Antibody mutations against a small spore protein

The target is small, acid-soluble spore protein H from Eubacteriales, possibly just one domain of it.

Target, whose residues carry no prefix: MDAARAQQIIESDQVIEVLHEGSPVWIEKVMDNNMAHVSYIHTKEEKDVPLYMLVEKELPKNFH

Starting antibody Fv, with heavy (H:) and light (L:) chains each numbered sequentially: VH: QVQLQESGPGLVQPSQSLSITCTVSGFDLSYRRIHWVRQSPGKGLEWLGVIRASDVPYYNAAFISRLSISKDNSKSQVFFKMNSLQTNDTAIYFCVRFVNYFLGFAYWGQGTLVTVSA VL: DVLMTQTPLSLPVSLGDQASISCRSSQTLQLSEDVYLLEWYLQKPGQSPKLLIYKASNRASGVPDRFSGSGSGTDFTLKISRVEAADLGVYYCFQSVSKPETFGGGTKLEIK

Here is the predicted structure of the unmutated complex.
Amino acid sequence: MDAARAQQIIESDQVIEVLHEGSPVWIEKVMDNNMAHVSYIHTKEEKDVPLYMLVEKELPKNFH
Amino acid sequence: QVQLQESGPGLVQPSQSLSITCTVSGFDLSYRRIHWVRQSPGKGLEWLGVIRASDVPYYNAAFISRLSISKDNSKSQVFFKMNSLQTNDTAIYFCVRFVNYFLGFAYWGQGTLVTVSA
Amino acid sequence: DVLMTQTPLSLPVSLGDQASISCRSSQTLQLSEDVYLLEWYLQKPGQSPKLLIYKASNRASGVPDRFSGSGSGTDFTLKISRVEAADLGVYYCFQSVSKPETFGGGTKLEIK
């Protein structure tokens, strides 16, 4: 994803699930140079990753 | 070590404004969101709003007309202001760090009691 | 806003009893397939609330296995298989799927 979309996700009224290498991450901050500071939800590890490596998960069709 | 501490006035008269300062330590406030929650005997826990890492607040619609949240990252402080207090605003006010949807509200301040009385 | 309705409001028990607390939301709390952003908190007198259950059914670190969460969609249950004195206090359900995040009205677990 790009920086504008990552920032929209952080500010969204709805939780949007984001994956890094298939693992759920929490975006803590969008950084310069097309990077994001993330925390891995299951391990609590924190890491700077390229924004292009972040993938948002589509909501199921029956979400309200 | 993550810590949050609220500092408030204790006693406020009806129609006056409430100001509470949350001082945080053990994390960088420019990277984290801080939420405000209050607890009253009549309504239990109520979520009031959040200040994001980007300094953009979001308020519960029930409070939006009288609530303002801001922060100073360099001082590690979050500022809560609520106008036009009434006696039913008597509550314990908490600043809280939401970690993520796995850990929820893992870090709470001790709370500050605010009494609104004529 | 997502309305969170807890029942009962007060739950008197004897120590050693099983307790069951219900939480119903006005909208689905589903984030994704099999993931529901429903949490349970316990607040003991004079303390801040503490997380017991996240994602409807997962125990937080250090929470005894006598606590169990279940449910899906809009209907969720917290069970305590054998109540101890340390379990007394007010239980809140909480949703974080949609802003504003909302709490249930609370259930006071108390001695008969």

All structures and outcomes here are computed predictions, and none has been checked by experiment.

Q: What does H:S30Y/H:S54L/L:S96F do to the starting design?

A: The predicted effect is negative. Three small serines in CDR-H1, CDR-H2 and CDR-L3 become bulkier and more hydrophobic. Neither antibody is placed reliably on the target, so contacts cannot explain the result, and the start remains the working design.

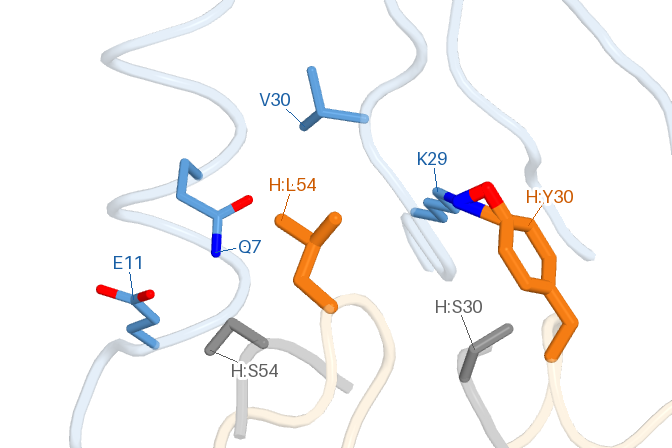
H:S54L and H:S30Y with target Q7, E11, K29 and V30; in close-ups, old side chains are gray, new ones orange and target residues blue. Here and below, any dashes link polar atoms that lie close in one sampled model; the discussion ignores those that don't recur across predictions.

Q: How does L:L31Y/L:L37K fare?

A: Computed binding goes down. Two CDR-L1 leucines give way to an aromatic ring and a positive charge. The binding position is still uncertain, and both leucines stay.

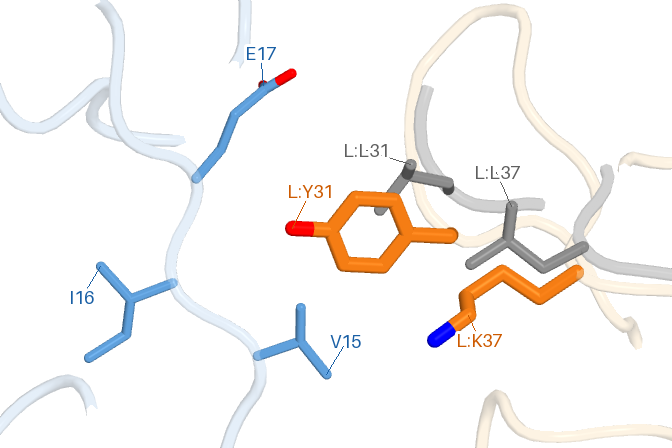
L:L31Y and L:L37K with target V15, I16 and E17, the old binder overlaid on the new pose.

Q: What about H:F102L/L:Q30I?

A: The modelled interaction is essentially unchanged. CDR-H3 loses a ring and CDR-L1 a polar amide, but no dependable pose emerges. The variant is set aside.

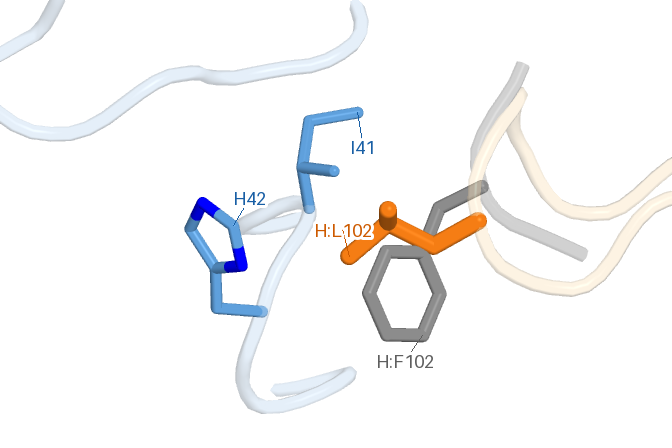
H:F102L with target I41 and H42.

Q: What follows from H:R33K/L:L31I/L:E33W?

A: This is predicted to weaken binding. Two conservative swaps accompany an acid-to-tryptophan change in CDR-L1. With no trustworthy contacts to compare, the cause is unclear, and none is kept.

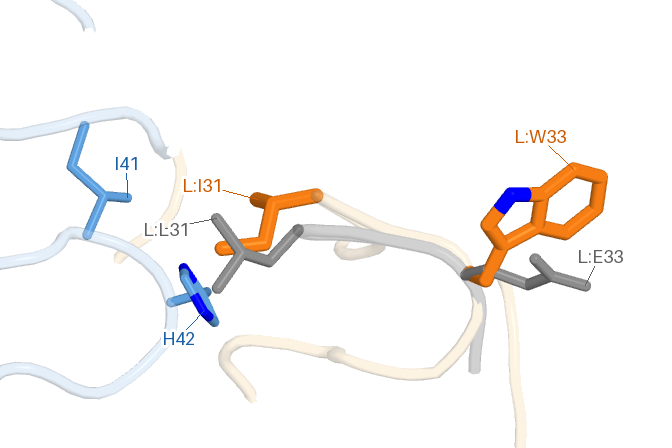
L:L31I and L:E33W with target I41 and H42, the old binder overlaid on the new pose.

Q: How does H:R33Q/L:L31Y compare?

A: It is expected to be a weaker binder than the start and is dropped. CDR-H1 loses a positive charge and CDR-L1 gains a ring, while the pose stays unresolved.

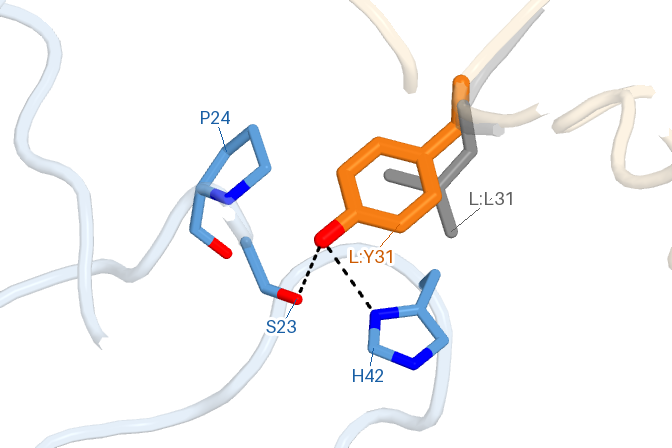
L:L31Y with target S23, P24 and H42, the old binder overlaid on the new pose.

Q: What happens with H:R33M/L:V97A/L:K99N?

A: The modelled interaction gets weaker. The variant removes two positive charges and trims a CDR-L3 valine, again without a reliable pose, and is discarded. All three replacements of H:R33 have fared poorly, though each came with other mutations.

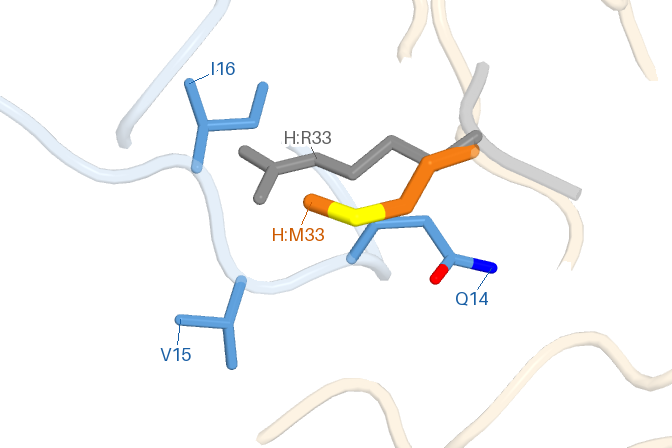
H:R33M with target Q14, V15 and I16, the old binder overlaid on the new pose.

Q: What does H:S30N/H:R32K do?

A: The predicted effect is positive, and this becomes the working design. CDR-H1, previously without a defined position, now lies against a target strand. H:N30 hydrogen-bonds to K29, including through the backbone, and H:K32 forms salt bridges with E28 and E46. An amide suits the lysine and a positive charge suits the two acids. Arginine was also positive, however, so charge alone cannot explain the gain, and neither mutation is tested separately.

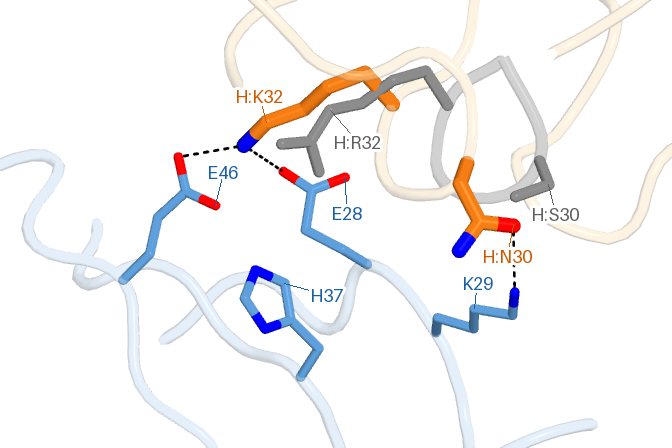
H:R32K and H:S30N with target E28, K29, H37 and E46.

Q: What is the effect of H:Y101L/L:S32A?

A: Computed binding goes down, so the working design stands. H:Y101 in CDR-H3 rests against V15, W26 and I41, and L:S32 in CDR-L1 hydrogen-bonds to E17. The variant has no reliable pose. Losing the broad ring, the serine hydroxyl or both may be responsible.

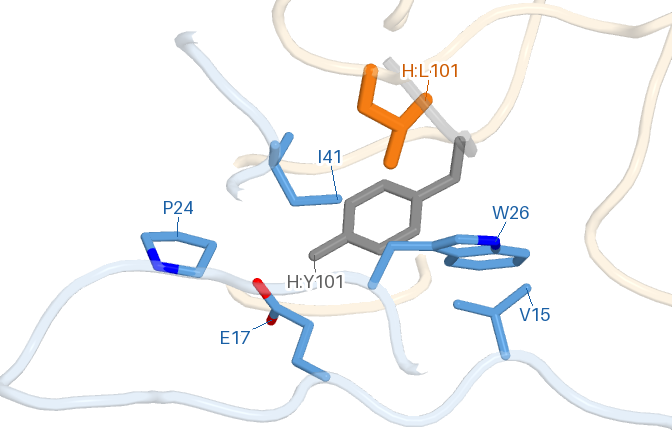
H:Y101L with target V15, E17, P24, W26 and I41, the variant overlaid on the earlier design's pose.

Q: How does H:R52F/H:D55G/H:Y58R fare?

A: It is expected to be a much stronger binder, and all three CDR-H2 mutations are carried forward. H:R52 lay against E11, whereas H:F52 covers both I10 and E11 on the target helix, giving the isoleucine a nonpolar partner. H:Y58 hydrogen-bonded to D13; H:R58 forms a salt bridge with it and a hydrogen bond to the E11 backbone. Position H:55 makes no lasting contact with either residue in place.

Elsewhere, H:Y31 gains contact with M31, while the H:K32 salt bridge to E28 and a hydrogen bond from H:N100 to the I41 backbone disappear. The improvement belongs to the three mutations together.

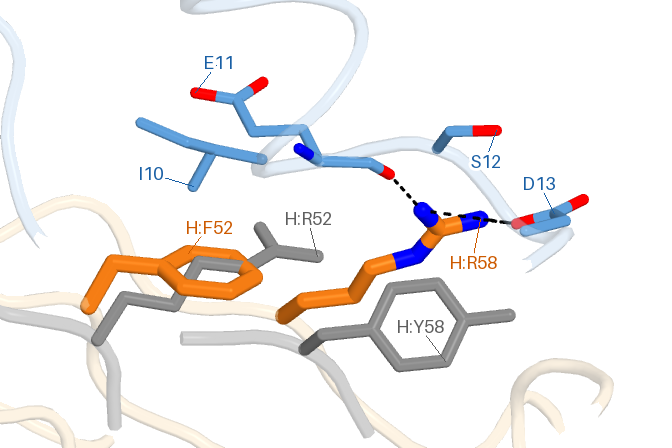
H:R52F and H:Y58R with target I10, E11, S12 and D13.

Q: What comes of H:F52R/H:V56T?

A: Computed binding goes down sharply, and the variant is rejected. The restored arginine leaves I10 and only grazes E11, and H:T56 loses the valine's faint contact with E11. The H:R33 salt bridge to E28 and the H:R58 bond to the E11 backbone also go, although H:K32 regains E28 and L:K99 bonds to the I10 backbone. This suggests that nonpolar packing at H:52 is worth more than a charge near E11, but the threonine may share the blame.

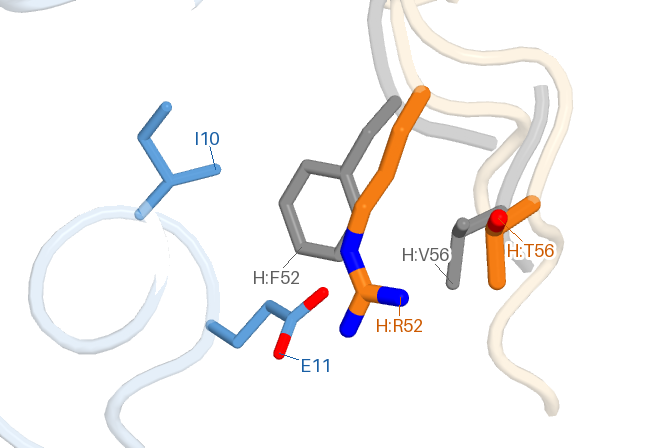
H:F52R and H:V56T with target I10 and E11.

Q: What does H:S54R/L:S32T/L:S96R change?

A: The predicted effect is strongly negative, so nothing is kept. All three serines had only marginal contacts. H:R54 now lies against Q7 and forms a salt bridge with E11, L:T32 rests on E17, and L:R96 brushes V15 and W26. H:V56 also settles against E11.

CDR-H1, however, loses an H:N30 hydrogen bond to K29, the H:Y31 contact with M31 and the H:R33 salt bridge to E28. The larger side chains may shift the antibody, buying new contacts at the cost of more valuable ones.

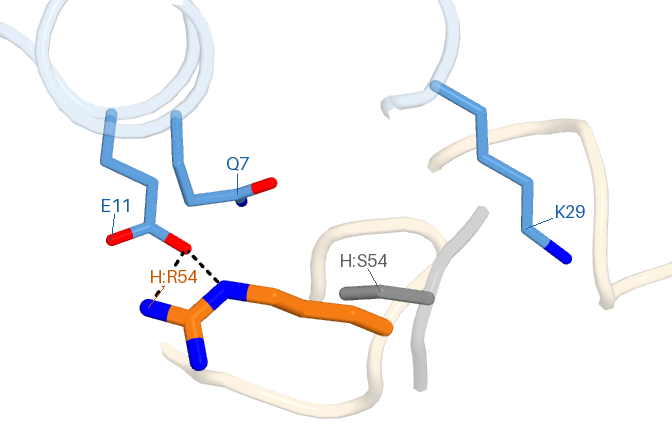
H:S54R with target Q7, E11 and K29.

Q: What about H:R58Y/H:N100I?

A: Computed binding stays about level, and the working design is retained. H:Y58 offers D13 a hydrogen bond in place of the salt bridge and gives up the E11 backbone. In CDR-H3, H:I100 keeps the asparagine's contacts with W26 and I41 and adds E28 and S39. H:Y101 moves from W26 and I41 to H42 and T43, H:F102 leaves I41, and H:K32 regains E28. Gains and losses may cancel, or arginine at H:58 may simply be dispensable.

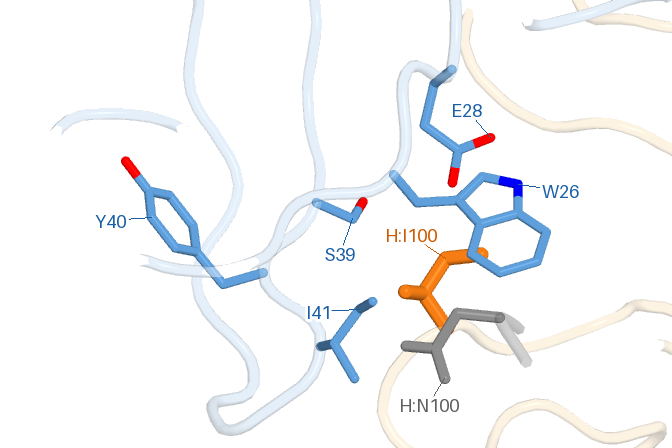
H:N100I with target W26, E28, S39, Y40 and I41.

Q: How does H:N30R/L:S32N/L:S96P compare?

A: The predicted effect is roughly neutral, and the variant is not adopted. H:R30 keeps the backbone hydrogen bond to K29 but loses the other one. L:N32 turns a glancing contact with E17 into a hydrogen bond, L:P96 skims V15 as the serine did, and L:L37 loses V15. Position H:30 appears tolerant, perhaps because its backbone does part of the work.

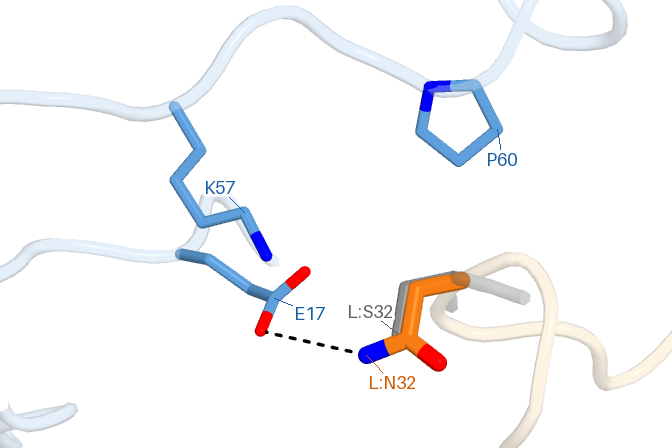
L:S32N with target E17, K57 and P60.

Q: What happens with H:V56N/H:F102E?

A: This is predicted to strengthen binding, and it becomes the working design. In CDR-H2, H:N56 hydrogen-bonds to E11, which the valine hardly reached. In CDR-H3, H:F102 lay against I41 and H42; H:E102 preserves the I41 contact and hydrogen-bonds to H42. Both changes give a polar target side chain a polar partner, a plausible reason for the gain, though their shares are unknown.

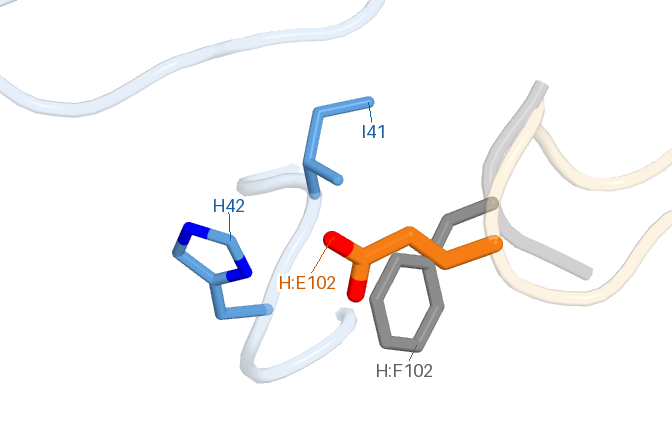
H:F102E with target I41 and H42.

Q: What is the effect of H:Y101P/L:L31F?

A: The modelled interaction gets weaker, and the pair is dropped. H:P101 keeps the tyrosine's contact with W26 but loses I41. L:F31 adds I16 to the leucine's contacts with V15 and E17. Proline's smaller surface and restricted backbone may hurt CDR-H3, although the phenylalanine could also contribute.

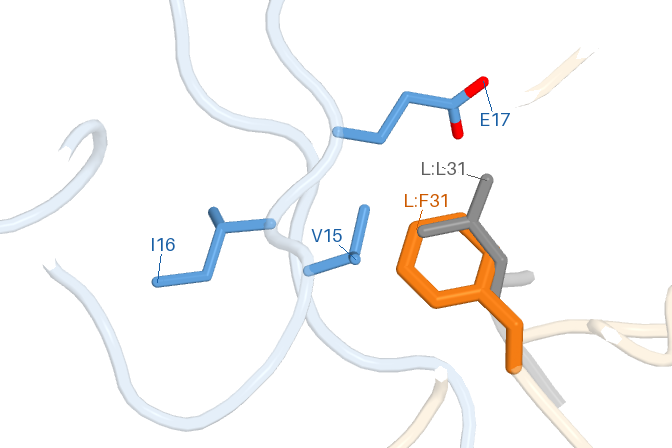
L:L31F with target V15, I16 and E17.

The best design overall carries H:S30N/H:R32K/H:R52F/H:D55G/H:V56N/H:Y58R/H:F102E and the original light chain. It has a well-defined modelled interface and is expected to be a much stronger binder than the start.

Final design: VH: QVQLQESGPGLVQPSQSLSITCTVSGFDLNYKRIHWVRQSPGKGLEWLGVIFASGNPRYNAAFISRLSISKDNSKSQVFFKMNSLQTNDTAIYFCVRFVNYELGFAYWGQGTLVTVSA VL: DVLMTQTPLSLPVSLGDQASISCRSSQTLQLSEDVYLLEWYLQKPGQSPKLLIYKASNRASGVPDRFSGSGSGTDFTLKISRVEAADLGVYYCFQSVSKPETFGGGTKLEIK

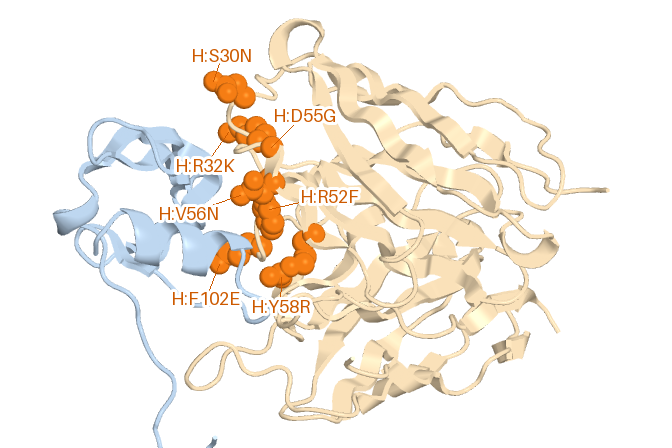
The whole final complex, with the target pale blue, the binder pale orange and side chains that differ from the start as orange spheres.

Q: What does this target want from a binder?

A: The predictions favor a CDR-H1 matched to the strand from W26 to K29. H:N30 hydrogen-bonds to K29, H:Y31 lies against K29, M31 and H37, and the positive H:K32 and H:R33 pair with E46 and E28 respectively. At the helix and adjoining loop, they favor an aromatic H:52 over I10, an amide at H:56 for E11, and a hydrogen-bond donor at H:58 for D13.

CDR-H3 covers W26 and I41, with tyrosine preferred at H:101 and glutamate at H:102 reaching H42. The light chain supplies nonpolar contact with V15 through L:L31 and L:L37, while L:V97 and L:K99 bond to the backbone of the same target loop.

The predictions argue against arginine at H:52, replacing H:R33 or L:L31, shrinking H:Y101, and enlarging both H:S54 and L:S96. Each warning rests on combined mutations, so none is established for a single position.